Changing an antibody Fv against glutamyl-tRNA amidotransferase

The target is a bacterial glutamyl-tRNA amidotransferase, possibly just one domain of it. Its sequence: MRGLELNGNLLAVGATFARETTTSRSYRLWSIDDRHPAMVRVAQGGTTIAVEVWEVPAAGLAAIVLGEPRGLCVGKVCLADGEETLGVLGEPALCEGQREITEYGGWRAYLAARGTS

The site takes in a strand and loop from A18 to S26, R41, the stretch from E55 to A58, and the strands and acidic turn from K76 to L86. The binder is an antibody Fv, numbered sequentially along each chain. It starts as: VH: QVHLVQSGSELKKPGASVKVSCKASGYTFTGYTRKWVRQAPGQGLEWMGWINADIGEQAYAQGFTGRFVFSLDTSVDTAFLEISSLKTEDTGIYYCATYEPHEYDPETGTLYSVDVWGRGTLVTVSS VL: QSVLTQPPSASGTPGQSVNISCSGSSSIIGRDYVYWYQQLPGTAPKLLIYRNNKRPSGVPDRFSGSKSDTSASLAISGLRSEDEADYYCATFDESLEDNLFGGGTKLTVL

The predicted pose of the binder on its target:
């Protein structure tokens, strides 16, 4: 879900980093013009995606949602332990014509691989 | 306010099957994962796995990949655990759990989900 | 094999404070949230502490949780006879993709 460019928005609303984990096995990931990720839940062909969990004040949630790039939304995300939490998801239309990066398992891993070339 | 109502005790013979139900009541809601936990007589708690209401995704803990099947009927907010080819070591109490959507922490201003448990279903397997 | 280790028993007298430990590795306890459950005799487990140190509504503040890199602790102050129960720690093991319970601690109030 959350890319490095989202950390500033989270800190601005008083959010604190909690932990790293993965989603359940029903997710795929795209790079949106290499500016931010978009994660989509799928019925088949998904895998786990590395995500960061943040504790976000409820008062800051609207600001986070309004600050998200077009084509991203907030919905329930199933984590590997089965917990559902709010997370940022991409609309499938946003991902059309974009590079799928699911094989990297996460946005940070994708950026690291890109930076070594 | 969410309550999980589990089906009643079962007495079975080895080789039979059993289906335990776990109905959510209270608020009308959907979309929450159902978790299953086993407790053998006199023993501790054992995670069995979970099923997600959205697309029916299932995950089974090690040791529960086979004779144990989770399912959902979202039209009546009910999760099921079916155990086939019952063995005497399957004897125990089977709990279901789900998350209550919101606990507000006024210290941090954040919302959390916390778990709610059913009362358990005793399954006894004996010859 | 990933294991959460708890002492099998603990005891105290009314009004005393007790701690129940939960030991693991930094790759388990150091990485993921720790939860604590209370199981009164003949009842289902009840969530007592979530996300290391948070209390759900209705849990008295005499129950508290703490965590280090390799261990977690449940503290019960002002011990009461109704606290006599089994207590379990729990966490998620990312490498096994599996939830774990500790073996449980039987608390006796004398």
């Amino acid at each position: 879900m959350r890319g490095l460019e989202l950390n500033g928005n989270l800190l601005a609303v008083g959010a604190t980093f909690a932990r790293e984990t993965t989603t359940s096995r029903s997710y795929r990931l795209w790079s949106i013009d290499d500016r931010h990720p978009a994660m989509v839940r799928v019925a088949q062909g998904g895998t786990t995606i590395a995500v960061e969990v943040w504790e976000v004040p409820a008062a800051g949630l609207a600001a986070i949602v309004l600050g998200e790039p077009r084509g991203l939304c907030v919905g329930k995300v199933c984590l590997a332990d089965g917990e559902e939490t709010l997370g940022v998801l991409g609309e499938p239309a946003l991902c059309e014509g974009q590079r799928e990066i699911t094989e990297y398992g996460g946005w940070r891993a994708y950026l690291a691989a890109r930076g070594t070339s | 306010q969410v309550h999980l109502v589990q089906s009643g005790s079962e007495l079975k013979k080895p080789g039979a099957s059993v289906k335990v139900s776990c109905k959510a009541s209270g608020y009308t809601f959907t979309g929450y994962t159902r978790k299953w936990v086993r407790q053998a007589p006199g023993q501790g708690l054992e995670w069995m796995g979970w099923i997600n209401a959205d697309i029916g995704e299932q995950a089974y803990a090690q040791g529960f990949t086979g004779r144990f099947v989770f399912s959902l009927d979202t039209s009546v907010d009910t999760a099921f655990l079916e155990i086939s080819s019952l063995k005497t070591e399957d004897t125990g109490i089977y709990y279901c759990a789900t998350y209550e959507p919101h606990e507000y922490d006024p210290e941090t201003g954040t919302l959390y989900s916390v778990d709610v448990w059913g009362r358990g279903t005793l399954v006894t397997v004996s010859s | 094999q990933s294991v959460l280790t708890q002492p099998p028993s603990a005891s105290g007298t009314p009004g005393q404070s007790v701690n129940i430990s939960c030991s693991g590795s930094s790759s388990i306890i150091g990485r993921d949230y720790v939860y604590w459950y209370q199981q009164l005799p003949g009842t289902a487990p009840k969530l007592l502490i979530y996300r290391n140190n948070k209390r759900p509504s209705g849990v008295p503040d005499r129950f508290s949780g703490s965590k280090s890199d390799t261990s977690a602790s449940l503290a019960i102050s002002g011990l009461r006879s109704e606290d006599e129960a089994d207590y379990y720690c729990a966490t998620f093991d990312e490498s096994l993709e599996d939830n774990l319970f500790g073996g449980g601690t039987k608390l006796t109030v004398l």

Nothing here has been made or tested; structures and binding effects alike are computed. Each variant is built on, and compared with, the current lead.

If you tried heavy-chain G31S, S113N and D115L, what would you anticipate for binding?

Prediction: an improvement, so all three carry forward. In CDR-H1, S31 supplies a hydroxyl that glycine lacks and hydrogen-bonds to target E84. In CDR-H3, S113 only grazes E84, whereas the longer N113 bonds to target E83 and the E84 backbone. Neutral donors plausibly suit this acidic patch, though the credit cannot be divided. Position 115 makes no steady contact either way.

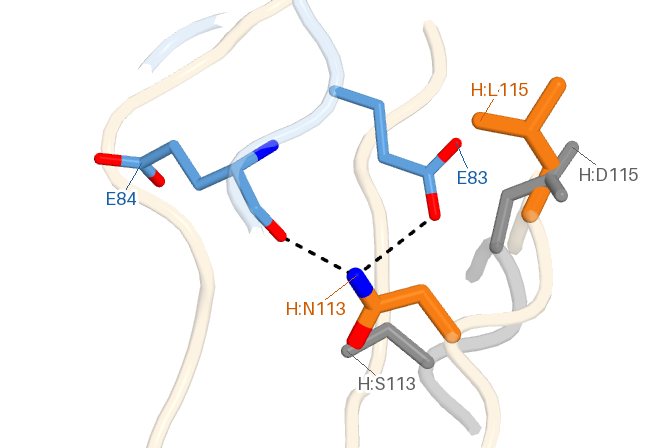
Heavy-chain S113N and D115L with target E83 and E84, old side chains in gray, new ones in orange and target residues in blue. The close-ups each come from a single predicted structure, whose polar contacts are dashed; a bond that most other predictions lack is treated as absent in the text.

Do heavy-chain P101L and E103L, both in CDR-H3, hurt or help?

Prediction: they help, and both join the current lead. P101 has no steady partner, but leucine rests against target K76, perhaps using the lysine's hydrocarbon stem. Position 103 stays clear of the target. Nearby, heavy-chain L111 settles against target A58, while Y112 gives up its hydrogen bond to target E55. The added nonpolar contact may outweigh that loss.

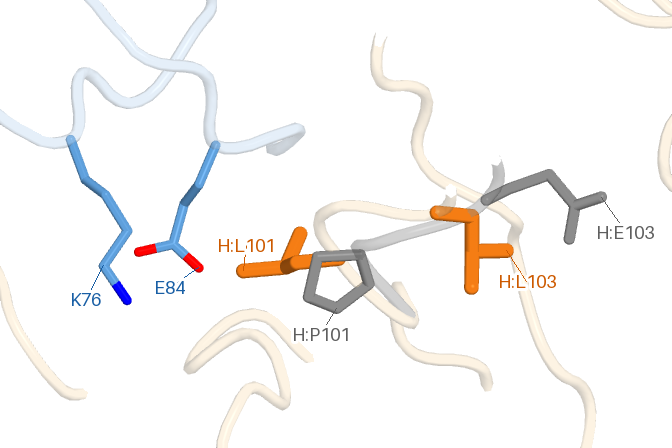
Heavy-chain P101L and E103L with target K76 and E84.

Your verdict on heavy-chain Y99D and L111I with light-chain N99G?

Prediction: detrimental, and the current lead stays. In CDR-H3, D99 still touches target E83 and adds a bond to the E84 backbone, but it puts an acid beside acids where tyrosine is neutral. I111 keeps target A58 and gains a backbone bond to V56. In light-chain CDR-L3, glycine drops a faint contact with target D81, and E94 loses target T21. These costs may exceed the value of the new bonds.

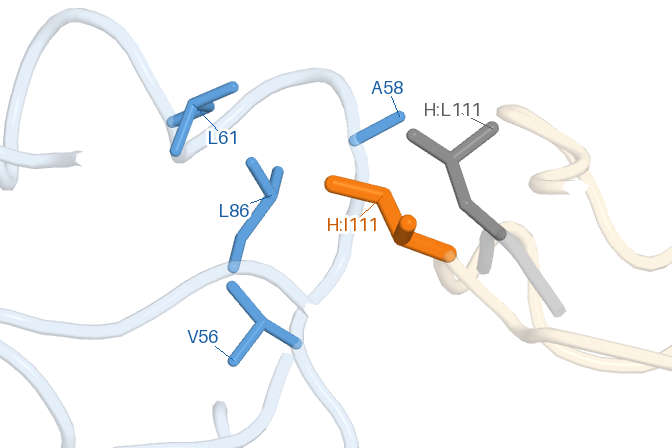
Heavy-chain L111I with target V56, A58, L61 and L86.

What would you expect heavy-chain W50L and I55F, with light-chain N99Y, to do to binding strength?

Prediction: probably weaken it. The broad CDR-H2 tryptophan covers target S24, C78, D81 and G82 and hydrogen-bonds to the A80 backbone. Leucine keeps only D81 and G82. F55 trades target C78 for V42 and A43, and light-chain Y99 merely brushes the target. The pose shifts, and heavy-chain Y32 and N52 lose their bonds to target E84.

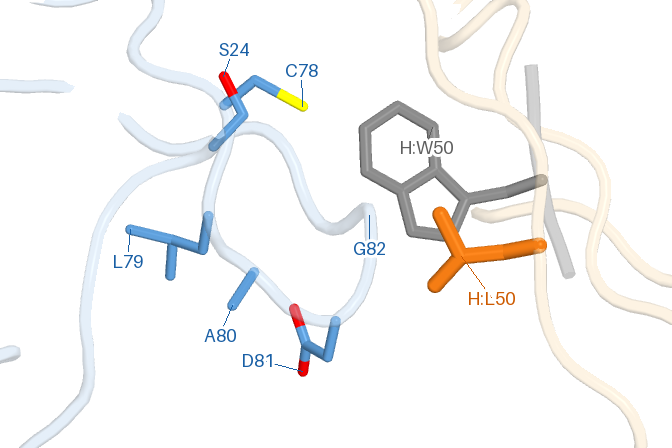
Heavy-chain W50L with target S24 and C78 through G82.

Would heavy-chain W50Y with light-chain Y35F and R51Q help or hurt the interaction?

Prediction: hurt, and badly. Tyrosine is aromatic, yet like leucine it holds only target D81 and G82, suggesting that the indole's size and NH matter. Neighbouring heavy-chain I55 and E57 also lose packing. The light-chain positions are marginal: F35 loses a slight touch on target E83, and Q51, like the arginine, only skims E55.

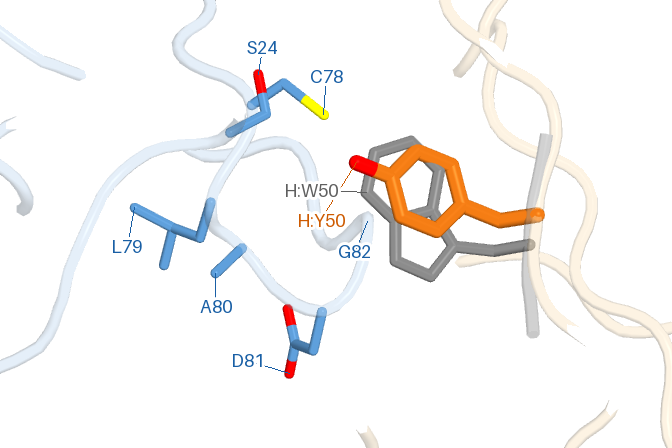
Heavy-chain W50Y with target S24 and C78 through G82.

With heavy-chain Y32G and light-chain D32N, is binding tightened or loosened?

Prediction: seemingly neither, so the current lead stands. Heavy-chain position 32 bonds to target E84 through its backbone, which glycine can do too. In CDR-L1, asparagine gives up the aspartate's salt bridge to target R19, and heavy-chain D54 loses its bridge to target R41. The contacts do not explain why this costs so little.

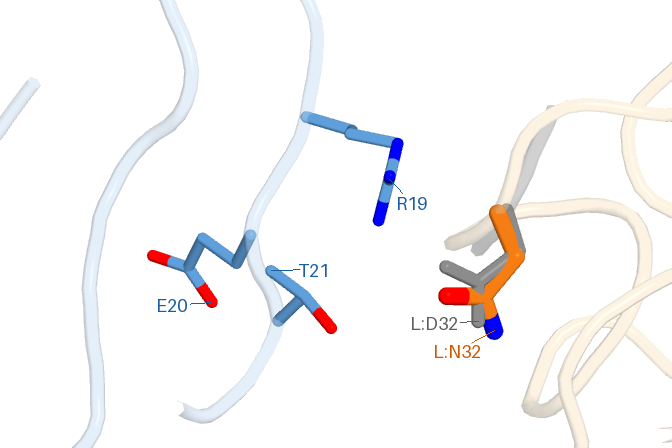
Light-chain D32N with target R19, E20 and T21.

Suppose heavy-chain Y32G comes with light-chain R31K and E97A instead. What do you anticipate?

Prediction: essentially no change, and nothing is adopted. The backbone bond to target E84 survives again. Light-chain position 31 only grazes target R19 with either base, while A97 in CDR-L3 gives up a salt bridge to target R25. That pair seems dispensable, perhaps because water competes well for such charges.

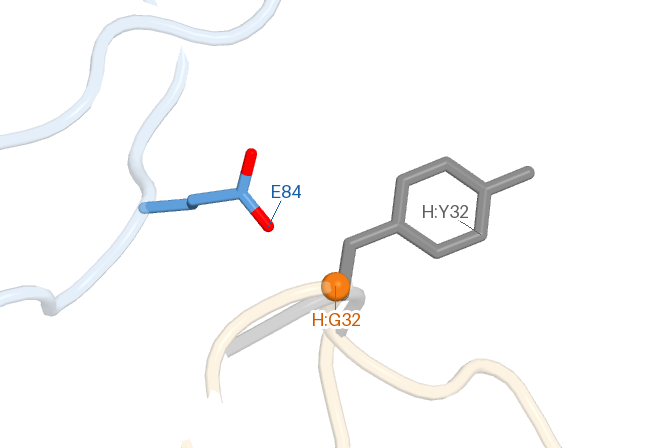
Heavy-chain Y32G with target E84.

Do heavy-chain T33N and G109S with light-chain N99D hurt or help?

Prediction: they hurt a great deal. T33 in CDR-H1 both fits against target G82 and bonds to its backbone; asparagine keeps the bond but loses the fit. Next door, heavy-chain Y32 lets go of target E84. S109 preserves the backbone bond to target A58. Light-chain D99 brings a negative charge close to target D81, a likely source of repulsion.

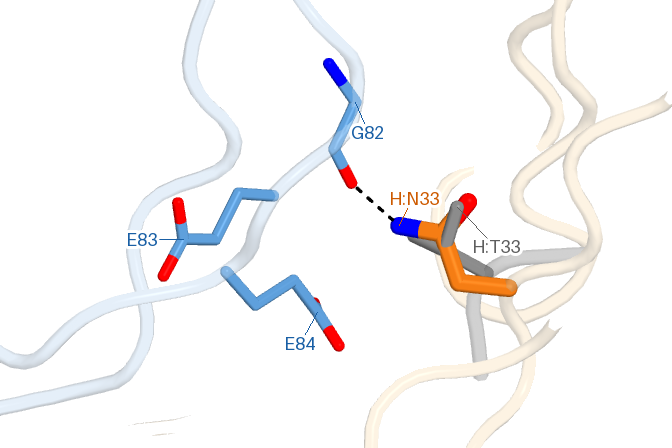
Heavy-chain T33N with target G82, E83 and E84.

And the verdict on heavy-chain Y32R, T33Q and Y99D?

Prediction: strongly detrimental. R32 loses the backbone bond to target E84. Glutamine at 33, like asparagine, bonds to target G82 without threonine's close fit. D99 replaces tyrosine's packing against target E83 with glancing contact. All three sit by the same turn, and any of them could contribute.

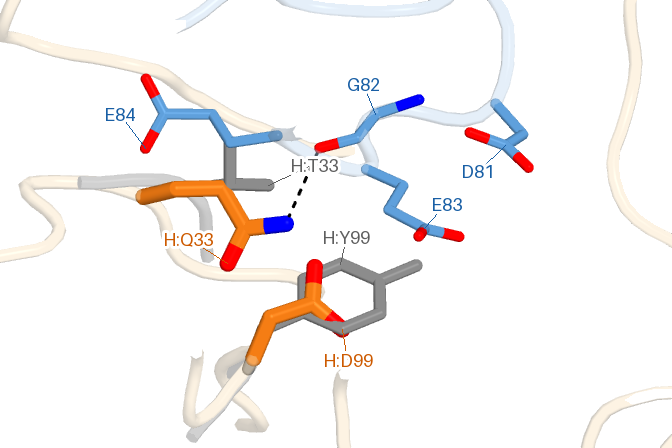
Heavy-chain T33Q and Y99D with target D81 through E84.

What should heavy-chain S31V and Y99F, with light-chain D32F, do to binding strength?

Prediction: probably weaken it. Valine has no hydroxyl, so the bond from position 31 to target E84 goes, as does the backbone bond from heavy-chain Y32. F99 keeps its ring against target E83 and also reaches G82. Light-chain F32 leans on target R19 in place of the salt bridge. The lost bonds to E84 are a plausible cause.

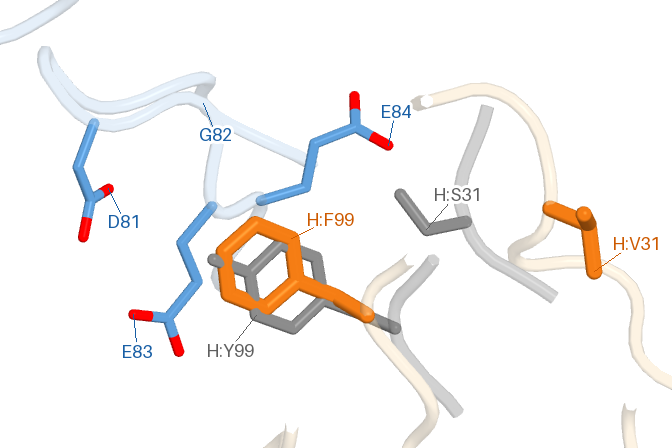
Heavy-chain Y99F and S31V with target D81 through E84.

Would heavy-chain E57T and L101I with light-chain Y33S help or hurt?

Prediction: hurt. E57 in CDR-H2 lies along the target loop, bonding to S24, S26 and the R25 backbone; the shorter threonine keeps only S26. I101 scarcely reaches target K76. In CDR-L1, serine gives up tyrosine's packing against target A18 and R19 and its hydrogen bond to E55. Each replacement appears to lack the reach of the original.

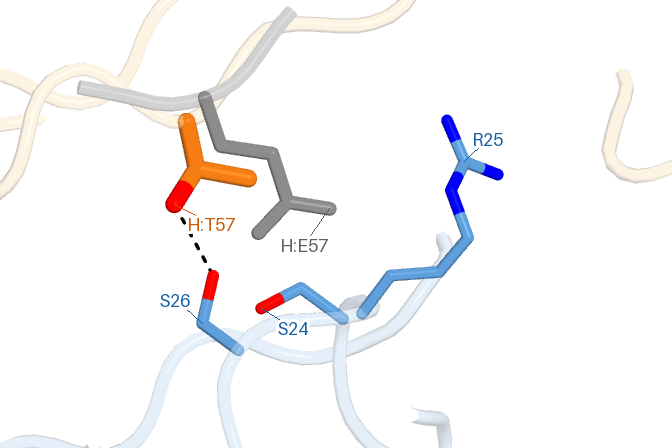
Heavy-chain E57T with target S24, R25 and S26.

With just heavy-chain Y32G and Y99D, is binding tightened or loosened?

Prediction: greatly loosened, by the look of it. The model cannot place this variant reliably, so we cannot say what becomes of the contacts with target E83 and E84. Since Y32G is tolerated in other company and every variant with Y99D declines, suspicion falls on the acid, although it is never tried alone.

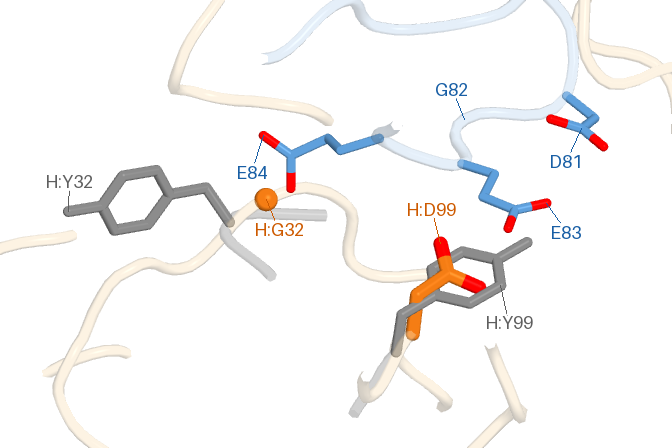
Heavy-chain Y99D and Y32G, laid onto the earlier design's pose, with target D81 through E84.

If you tried heavy-chain Q58D, G109K and V114K, what would you anticipate?

Prediction: an improvement, and all three enter the current lead. Q58 in CDR-H2 has no steady contact, whereas D58 bonds through its backbone to target R25. That arginine now forms its salt bridge with heavy-chain E57 instead of light-chain E97. In CDR-H3, K109 keeps the backbone bond to target A58, position 114 remains out of contact, and H102 comes to rest against target L86. The benefit may come from better-seated loops, since neither lysine side chain finds a partner.

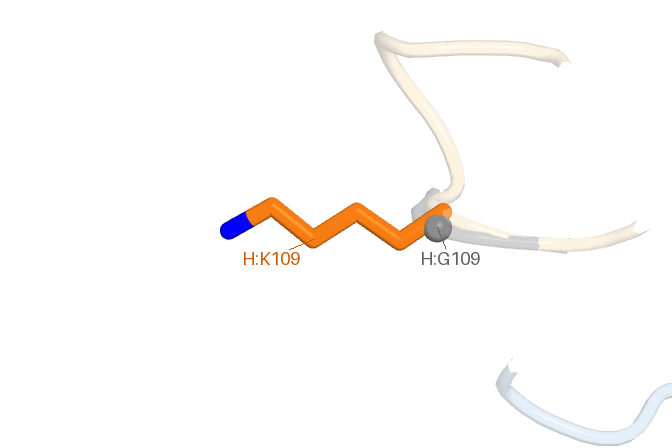
Heavy-chain G109K, with no target residue close enough to be drawn.

Do heavy-chain I55V and light-chain D32N hurt or help?

Prediction: neither, so they are left out. Valine keeps isoleucine's contacts with target R41 and C78 and also meets S26, so a smaller branched side chain seems sufficient. Light-chain N32 turns the salt bridge with target R19 into a hydrogen bond, again suggesting that the charge is optional.

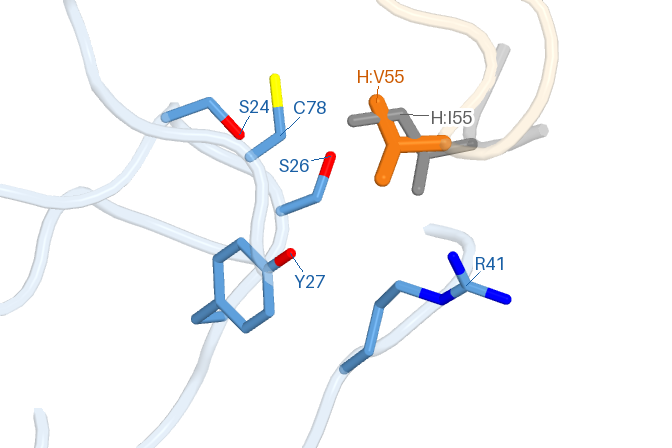
Heavy-chain I55V with target S24, S26, Y27, R41 and C78.

Your verdict on heavy-chain T33H, W50T and L101Y?

Prediction: severely detrimental. No dependable pose emerges, so the new contacts are unknown. The variant puts rings where threonine meets target G82 and leucine meets K76, and removes the tryptophan spanning S24 to the turn. Crowding in some places and a cavity in another would be a reasonable guess.

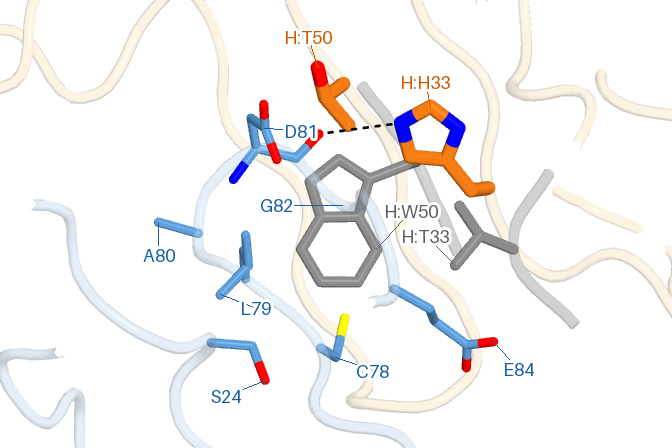
Heavy-chain W50T and T33H with target S24, C78 through G82, and E84.

What would you expect of heavy-chain L111I with light-chain F92V?

Prediction: probably weaker binding. L111 sits against target A58, which isoleucine here only brushes. In CDR-L3, phenylalanine covers target A80 and D81, while the smaller valine retains just D81. Both changes thin the packing, which may explain the decline.

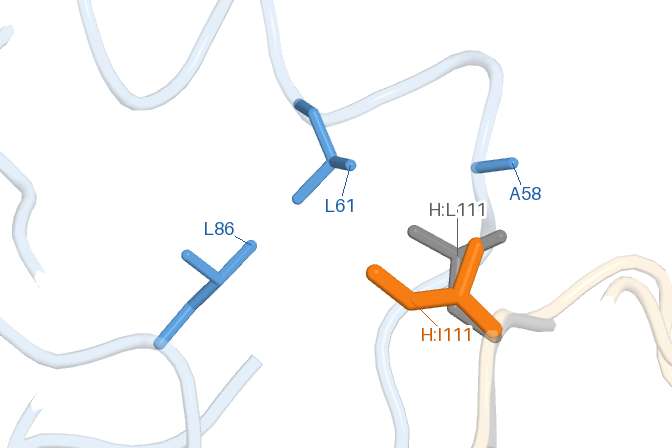
Heavy-chain L111I with target A58, L61 and L86.

The best design overall carries heavy-chain G31S, Q58D, P101L, E103L, G109K, S113N, V114K and D115L, with the light chain unchanged. It is predicted to bind far better than the start, with a confidently modelled interface. Its sequence: VH: QVHLVQSGSELKKPGASVKVSCKASGYTFTSYTRKWVRQAPGQGLEWMGWINADIGEDAYAQGFTGRFVFSLDTSVDTAFLEISSLKTEDTGIYYCATYELHLYDPETKTLYNKLVWGRGTLVTVSS VL: QSVLTQPPSASGTPGQSVNISCSGSSSIIGRDYVYWYQQLPGTAPKLLIYRNNKRPSGVPDRFSGSKSDTSASLAISGLRSEDEADYYCATFDESLEDNLFGGGTKLTVL

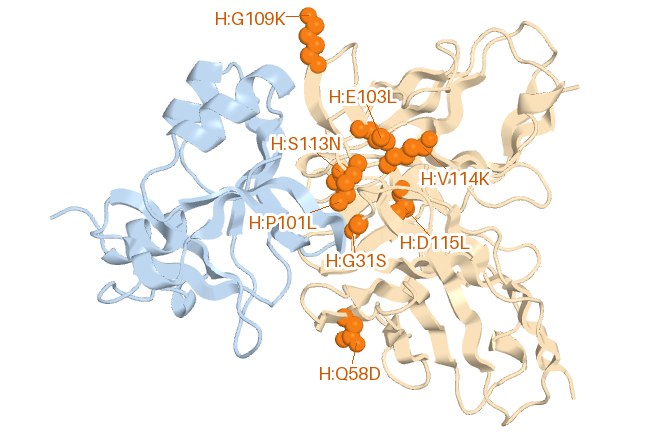
The whole final complex, target in pale blue and binder in pale orange, with side chains that differ from the start as orange spheres.

So what does this target want? Since the changes come in groups, the lessons for single positions are inferences. Around the target's A80 to E84 turn, the predictions favor neutral hydrogen-bond donors at heavy-chain 31 and 113, a compact threonine at 33, tryptophan at 50, and aromatic rings at heavy-chain 99 and light-chain 92. Further out, they favor acids at heavy-chain 57 and 58 by target R25, leucines at heavy-chain 101 and 111 against K76 and A58, and tyrosine at light-chain 33 against A18 and R19.

There appears to be latitude at heavy-chain 32 and 109, which bond through the backbone, in the choice of isoleucine or valine at heavy-chain 55, and in the charges at light-chain 32 and 97. The predictions discourage aspartate at position 99 of either chain, beside the acidic turn, along with replacing heavy-chain W50 or T33 and giving up the hydrogen bonds to target E84.